# Nanobody edits against a bacterial pyridoxamine 5'-phosphate oxidase N-terminal domain-containing protein

Target sequence, possibly one domain of the full protein: MAPGWAWIEKELWCATYEATDKVAQLRKVPYAEYCFCNKDGLHVRIAGGCTISSDNADKLRLYEANAGLKDHIDDPALPEYVVIRLKPESIRLMNPPDLAYQNIKPE

Starting nanobody, numbered sequentially like the target: QVQLQESGGGLVQPGGSLRLSCAASGFTISDYANRWYRQAPGEEREFVAFIRANSDDTNYADSVKGRFTISRDNGKNTLYLQMNSLKPEDTAVYFCVARFSLFRKSWGQGTQVTVSS

The predicted pose of the binder on its target:
């Protein structure tokens, strides 16, 4: 299931439940990779360094930017709602016929 | 399977006390954020109390602060709402809720509290 996410100021912002193994892991190693898949089977993996924000301004900004969040969260100030802010460092694409990821760019 | 079952509701006079219980099965109650809500006839559900996952941090609606206390007993896997100094406006069906993710939560069936002389 796709989390509530949006691109904000060149970062990938993702709505996240605070009490998850993902958040606990990020507090130890602040790096994540997200996978997005469309109905045609295209996979996009976006990876980078992360911060975890509990700032209500950030939470509201993401809530307003992603219309789907309102179907699940009636109060953007919920304490268990946090925002993972990911700065992209790599983007990889895989088309179904290739079954291989393209790395956009290391240097 | 996840279940939440409330109990402890009833009829009580103004100024009285009740303790509501919410027994959890299929999951560990303290691993998740838990809340009590209430709903009076013809009204929307109203937030009452919150207790944070893996923590003793709590928060309350202004209308119940100082009178109600949310807590857990992890040995019994049960959430509680201690309600003191009850008023007629506290009359409602009370529901417990556990939130498993931003996209999934489970509600109990509710227990009726009636405060009337």
């Amino acid at each position: 299931m796709a989390p509530g996410w949006a691109w904000i100021e060149k970062e990938l912002w993702c709505a996240t439940y605070e009490a998850t193994d993902k958040v606990a892991q990020l507090r130890k190693v602040p790096y994540a990779e997200y996978c997005f898949c469309n109905k045609d089977g295209l996979h996009v993996r976006i990876a980078g360094g992360c911060t975890i924000s509990s700032d209500n301004a950030d939470k509201l900004r993401l809530y307003e930017a992603n219309a789907g969040l309102k179907d699940h969260i009636d109060d953007p100030a919920l304490p268990e709602y946090v925002v993972i802010r990911l700065k992209p460092e790599s983007i990889r694409l895989m088309n179904p016929p290739d079954l291989a990821y393209q790395n956009i760019k290391p240097e | 399977q996840v279940q939440l079952q409330e109990s402890g509701g009833g009829l009580v006079q103004p100024g009285g006390s009740l303790r509501l219980s919410c027994a959890a099965s299929g999951f560990t109650i303290s691993d998740y954020a838990n809340r009590w809500y209430r709903q009076a006839p013809g009204e929307e559900r109203e937030f009452v109390a919150f207790i944070r996952a893996n923590s003793d941090d709590t928060n309350y609606a202004d209308s119940v602060k100082g009178r109600f206390t949310i807590s857990r007993d992890n040995g019994k896997n049960t959430l509680y709402l201690q309600m003191n100094s009850l008023k007629p406006e506290d009359t409602a069906v009370y529901f417990c809720v556990a939130r498993f993710s931003l996209f999934r939560k489970s509600w109990g069936q509710g227990t009726q509290v009636t405060v009337s002389s």

All structures and binding effects here are computed predictions that experiments would have to confirm.

## 1. A33I

The first variant, A33I in CDR1, was predicted to diminish binding sharply relative to the starting nanobody, which remained the baseline. A33 had formed a backbone hydrogen bond with target strand residue Y17 and rested against target E80. With isoleucine, the complex could not be modelled reliably. Branching right next to the backbone may have interfered with the close approach that the hydrogen bond required.

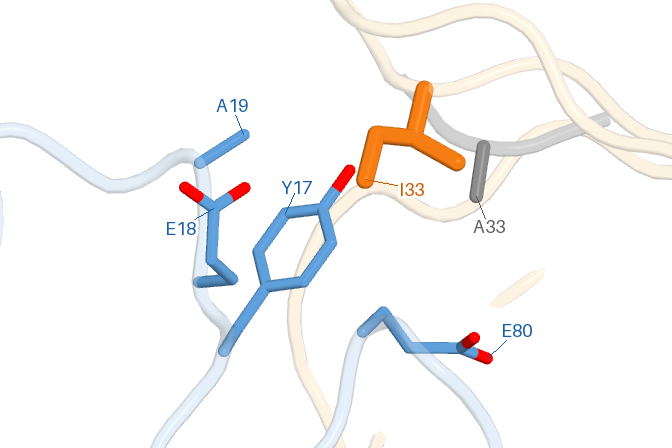
A33I with target Y17, E18, A19 and E80, showing the old side chain in gray, the new one in orange and target residues in blue. The close-ups each come from a single predicted structure, whose polar contacts are dashed; the discussion ignores those that don't recur across predictions.

## 2. R99L

A large drop in predicted binding followed R99L in CDR3. The arginine had made a backbone hydrogen bond to target Y17, lain against both Y17 and E80, and formed a salt bridge with E80. The leucine variant had no dependable binding arrangement. Leucine is shorter and uncharged, so losing the pairing with the acidic E80 was a likely cause.

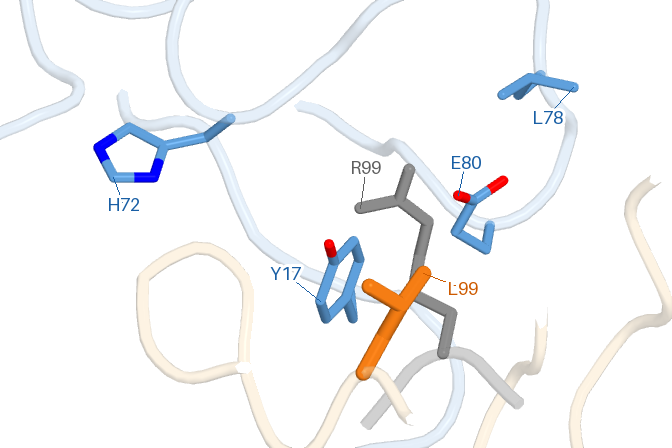
R99L with target Y17, H72, L78 and E80.

## 3. L102W/F103L

Together, the CDR3 edits L102W/F103L were predicted to diminish binding greatly. L102 had nestled among target A15, T16, Y17, I73 and Y81, while F103 had met target P3 and H72. The variant's placement on the target was uncertain. Tryptophan may have crowded the first site, or leucine may have covered too little of the second, but the two effects could not be separated.

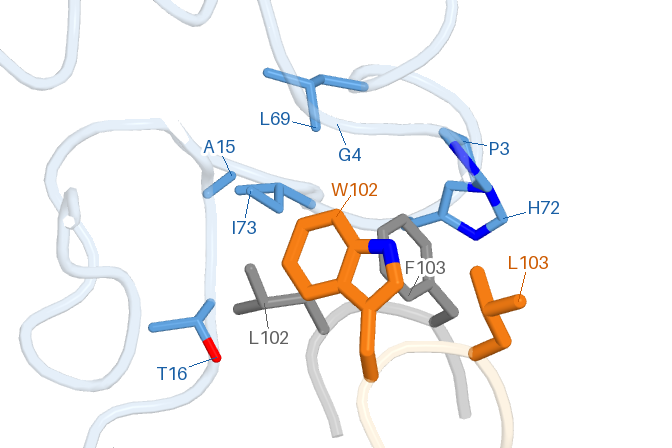
L102W/F103L with target P3, G4, A15, T16, L69, H72 and I73.

## 4. A33P

With A33P, modelled binding fell steeply. Alanine's backbone hydrogen bond to target Y17 and its contact with E80 gave way to a complex that could not be predicted with confidence. Proline lacks a backbone NH and restricts the chain's shape, and either property could have disturbed the pairing with the target strand.

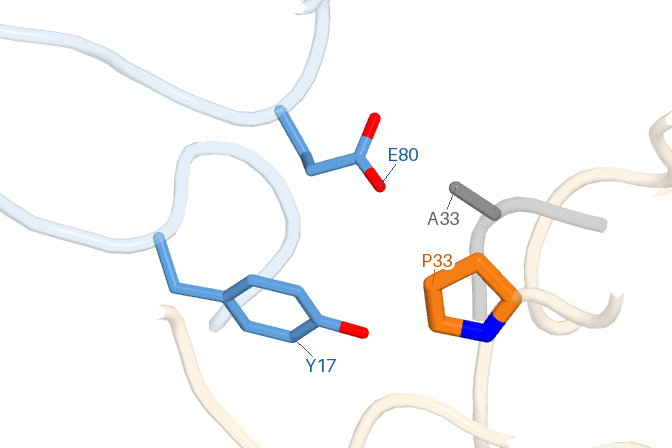
A33P with target Y17 and E80.

## 5. Y32L

The CDR1 edit Y32L left predicted binding essentially unchanged and was not carried forward. The nanobody's tyrosine had leaned against target Y17, and leucine did the same. An aliphatic side chain could apparently stand in for the ring, suggesting that neither aromatic character nor the hydroxyl mattered much here.

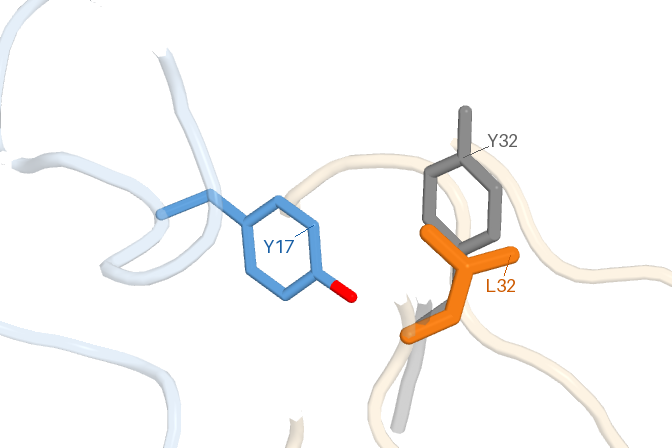
Y32L with target Y17.

## 6. Y32S

Y32S likewise made little difference to computed binding, so the baseline kept its tyrosine. The small, polar serine only grazed target Y17, giving up most of the contact that tyrosine had made. That this cost so little suggested that the side chain at position 32 contributed only modestly, despite lying at the interface.

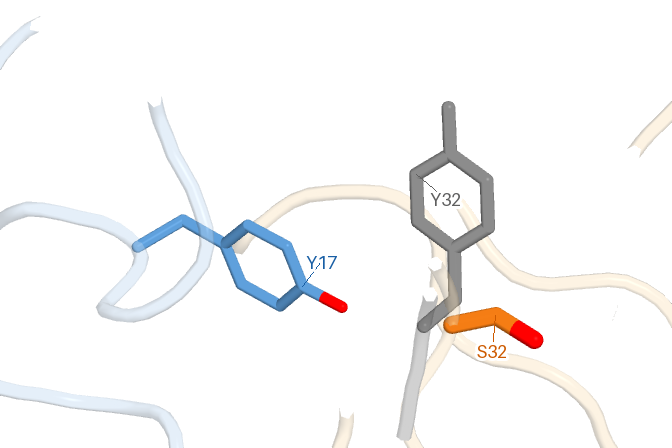
Y32S with target Y17.

## 7. F100S

In CDR3, F100S was predicted to diminish binding severely. F100 had only brushed target Y17, yet the serine variant yielded no trustworthy complex. Target contacts did not explain the loss. One possibility was that a hydrophobic side chain here supported the loop that presents the nanobody's R99 and L102.

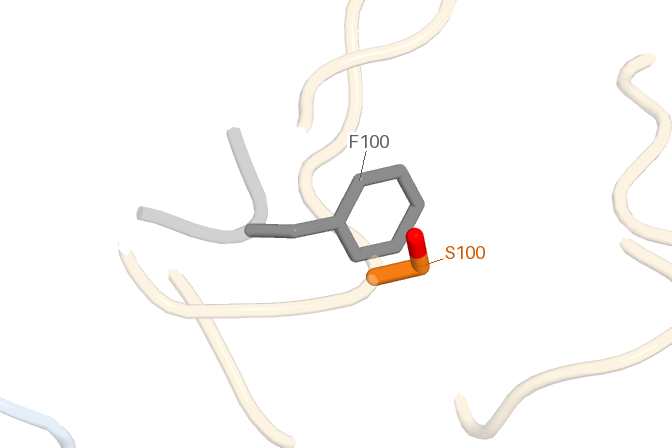
F100S laid onto the baseline's pose, with no target residue close enough to be drawn.

## 8. S101L

Predicted binding also dropped heavily with S101L, at the next CDR3 position. Serine had made only glancing contact with target Y17, and with leucine the binding arrangement became uncertain. So faint a contact offered little explanation, although the larger side chain may have crowded Y17 or altered the turn of the loop.

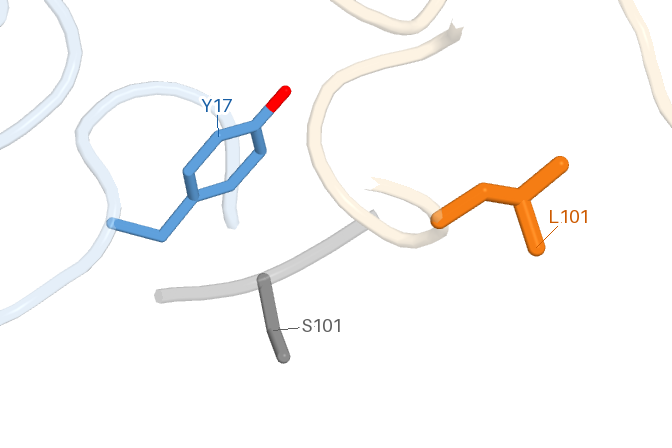
S101L laid onto the baseline's pose, with target Y17.

## 9. R99M

R99M was predicted to diminish binding by a wide margin. No reliable complex emerged to replace the one in which arginine had engaged target Y17 and E80. Methionine offers a long, flexible chain but no charge. Taken with R99L, this suggested that hydrophobic contact alone could not substitute for the salt bridge to E80.

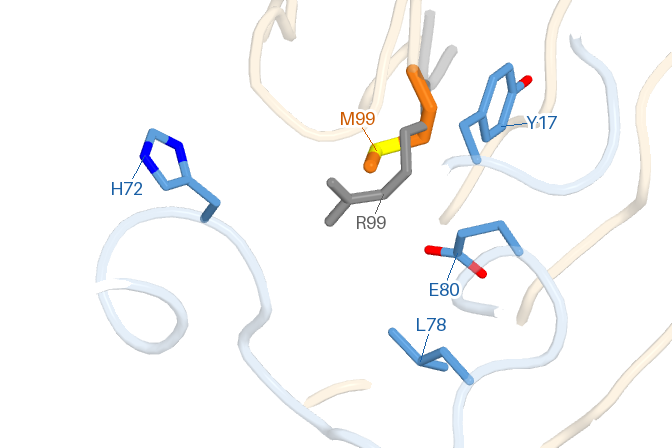
R99M with target Y17, H72, L78 and E80.

## 10. R52Y

The CDR2 edit R52Y brought a major loss of predicted binding. R52 had formed a salt bridge with E18, in the target loop just after Y17, whereas the tyrosine variant could not be placed with confidence. Tyrosine can donate a hydrogen bond, but its neutral, rigid ring was probably a poor replacement for a flexible, positively charged side chain.

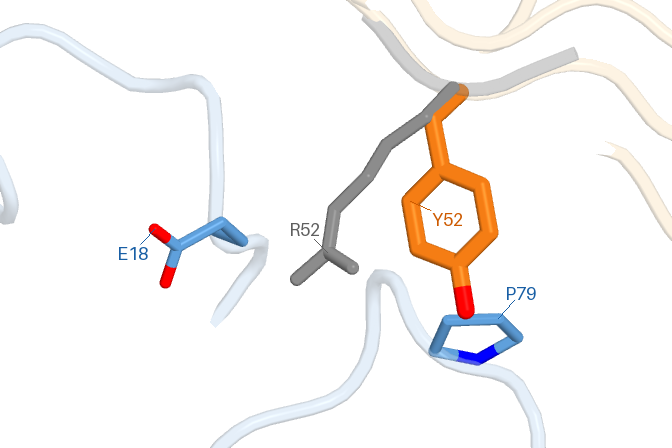
R52Y with target E18 and P79.

## 11. D31T/R52T

Combining edits in CDR1 and CDR2, D31T/R52T was predicted to diminish binding markedly. D31 had only skimmed target A19, while R52 had supplied the salt bridge to target E18. The variant gave no credible complex. Putting a short, neutral threonine opposite E18 seemed the likelier cause, though a contribution from D31T could not be excluded.

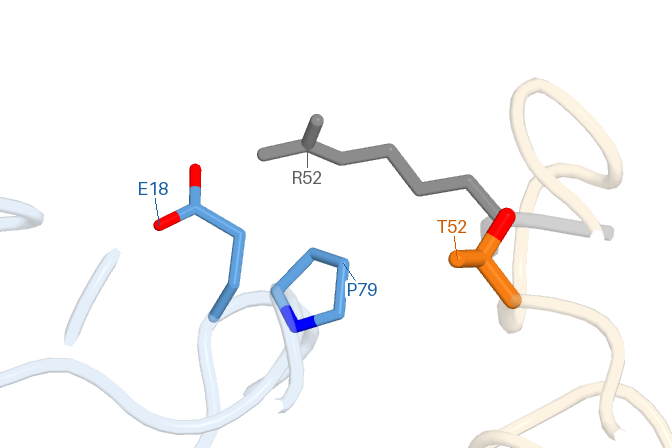
The R52T edit with target E18 and P79.

## 12. F103W

F103W in CDR3 was predicted to boost binding, and this variant became the baseline. Phenylalanine had contacted target P3 and H72. Tryptophan kept both and also reached L69, which lies with H72 in a helical part of the target. The broader indole ring probably buried more nonpolar surface between that helix and the target's N-terminal loop.

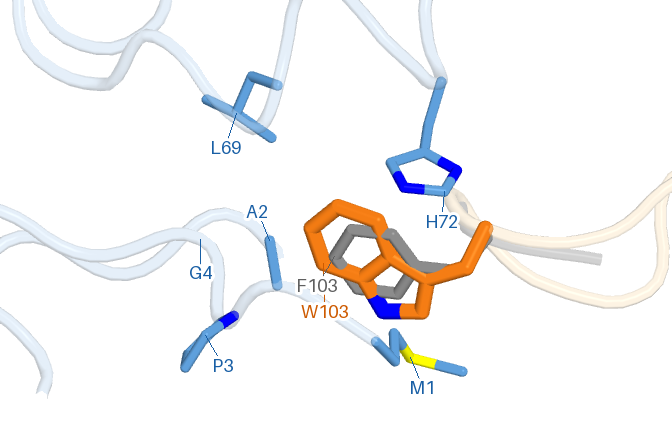
F103W with target M1, A2, P3, G4, L69 and H72.

## 13. N54K

Adding N54K in CDR2 gave a further boost to predicted binding, and the baseline now carried N54K/F103W. Asparagine had scarcely reached target A19, whereas lysine lay against it. The long aliphatic part of lysine may have made the better contact with this loop residue. Its positive charge might also have suited the acidic surroundings, but no salt bridge was seen.

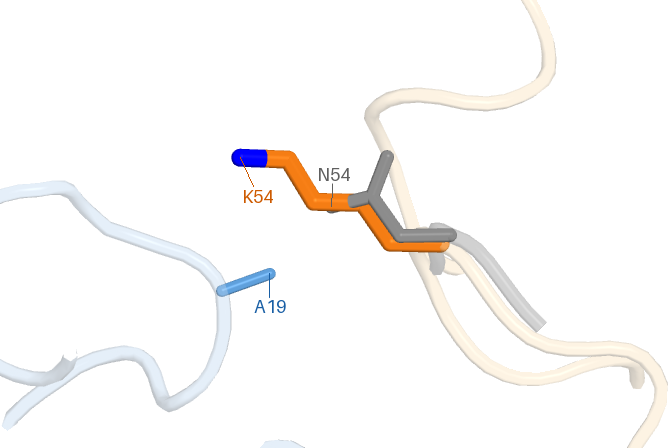
N54K with target A19.

## 14. F50V/W103Y

Against the new baseline, F50V/W103Y was predicted to diminish binding drastically and was set aside. F50 in CDR2 had rested on target P79, and W103 in this baseline had covered target P3, G4, L69 and H72. The variant's position could not be established reliably. Both edits shrank a hydrophobic side chain, so either or both could have left too little surface in contact.

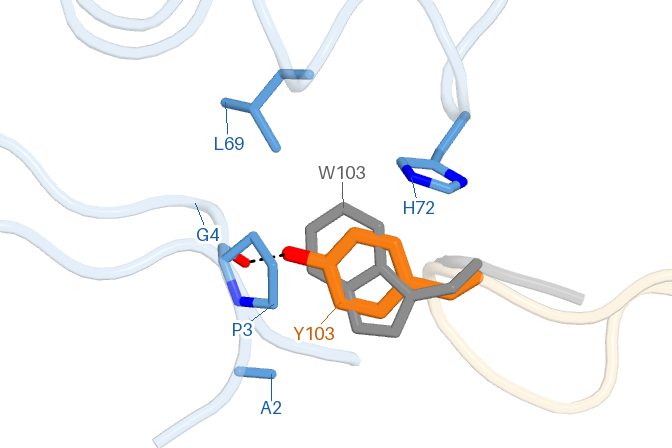
The W103Y edit with target A2, P3, G4, L69 and H72.

## 15. R52Y

Made this time on the N54K/F103W baseline, R52Y again produced a steep fall in predicted binding. As before, a complex with a salt bridge from R52 to target E18 gave way to an uncertain one. Neither the larger ring at position 103 nor the nearby positive charge of K54 appeared able to compensate for the missing arginine.

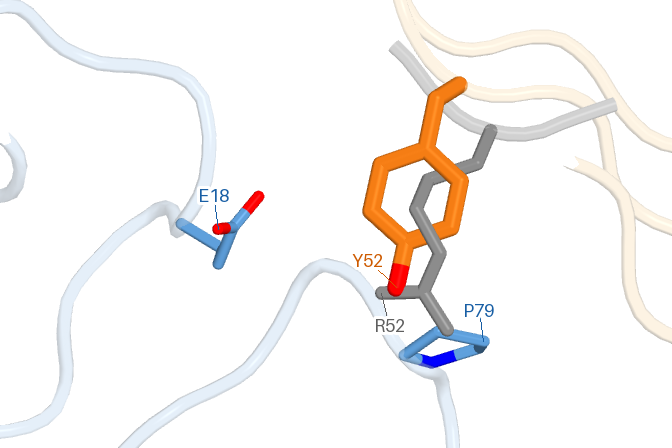
R52Y with target E18 and P79.

## 16. A33Y/F100L

The paired edits A33Y/F100L were predicted to boost binding, and both entered the baseline. Y33 preserved alanine's backbone hydrogen bond to target Y17 and its contact with E80, while adding a hydrogen bond to E18 and contact with P79. L100 made no consistent target contact, where phenylalanine had brushed Y17. Elsewhere, the nanobody's L102 gained contact with E80, and K54 lost its contact with A19.

The new contacts made Y33 a plausible source of the gain, although neither edit was tested alone. Position 33 evidently had room for a large side chain, so the earlier isoleucine and proline results probably reflected shape or backbone effects. Leucine at 100 may have retained hydrophobic support that serine lacked.

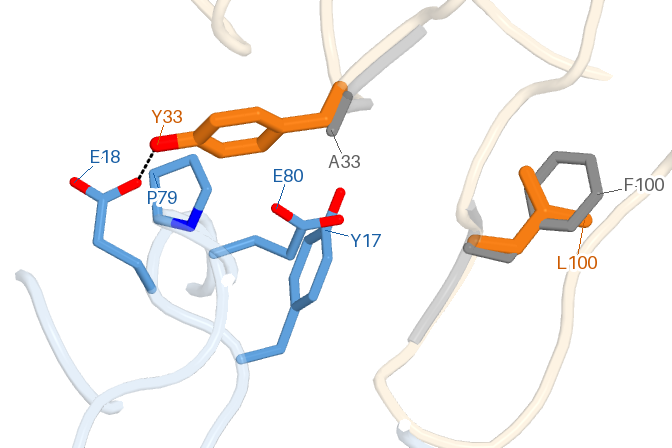
A33Y/F100L with target Y17, E18, P79 and E80.

## 17. R52K/R99S

R52K/R99S was predicted to diminish binding and was not kept. K52 had no stable target contact, so retaining the positive charge did not preserve the salt bridge to target E18. S99 kept the backbone hydrogen bond to target Y17 and hydrogen-bonded to E80, but lacked arginine's salt bridge and its close packing with those residues. The lost ion pairs probably accounted for the decline, though each edit's share was unknown.

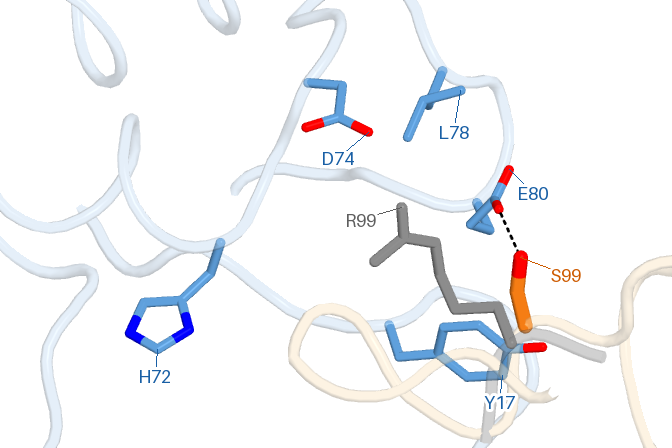
The R99S edit with target Y17, H72, D74, L78 and E80.

## 18. Y32H/R52H

Computed binding was diminished by Y32H/R52H, leaving the baseline as it stood. H32 formed a hydrogen bond to target Y17 in place of tyrosine's packing. H52 lost the salt bridge to target E18 and only grazed P79. Meanwhile, the nanobody's Y33 gained contact with A19, and L102 lost contact with E80. Given the earlier tolerance at position 32, the shorter, mostly neutral histidine at 52 was the likelier cause, though it was not isolated.

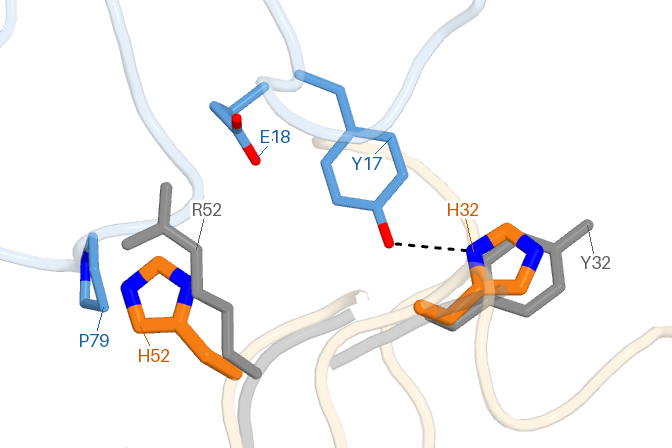
Y32H/R52H with target Y17, E18 and P79.

## The best design and what the target favored

The best design was A33Y/N54K/F100L/F103W, from variant 16. Its interface was modelled with confidence, and its predicted binding was far stronger than that of the starting nanobody.

Final sequence: QVQLQESGGGLVQPGGSLRLSCAASGFTISDYYNRWYRQAPGEEREFVAFIRAKSDDTNYADSVKGRFTISRDNGKNTLYLQMNSLKPEDTAVYFCVARLSLWRKSWGQGTQVTVSS

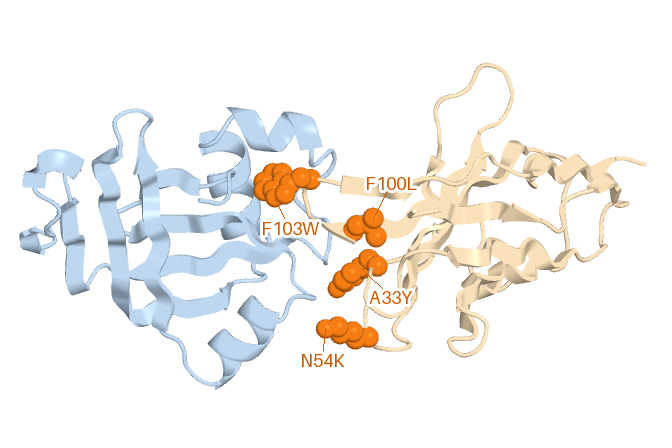
The whole final complex, with the target in pale blue, the nanobody in pale orange and side chains that differ from the start as orange spheres.

The predictions favored a binder that made backbone hydrogen bonds to target Y17 from positions 33 and 99 and met the nearby acidic residues with arginines. R52 paired with target E18, while R99 and the unedited R35 paired with target E80. Tyrosine at 33 suited the space between target E18, P79 and E80, in a design that also carried L100.

Hydrophobic contacts completed the modelled interface. Tryptophan was preferred to phenylalanine at 103, against target P3, L69 and H72. L102 filled the site around target A15–Y17, I73 and Y81, and F50 covered target P79, although these two were only changed alongside other edits. Position 32 tolerated leucine or serine, and lysine at 54 helped when introduced, though its A19 contact did not persist.

The predictions argued against replacing R52 or R99, placing isoleucine or proline at 33, or combining a smaller residue at 103 with L102W or F50V. They also favored keeping position 100 hydrophobic and the small serine at 101, even though both had little direct contact with the target.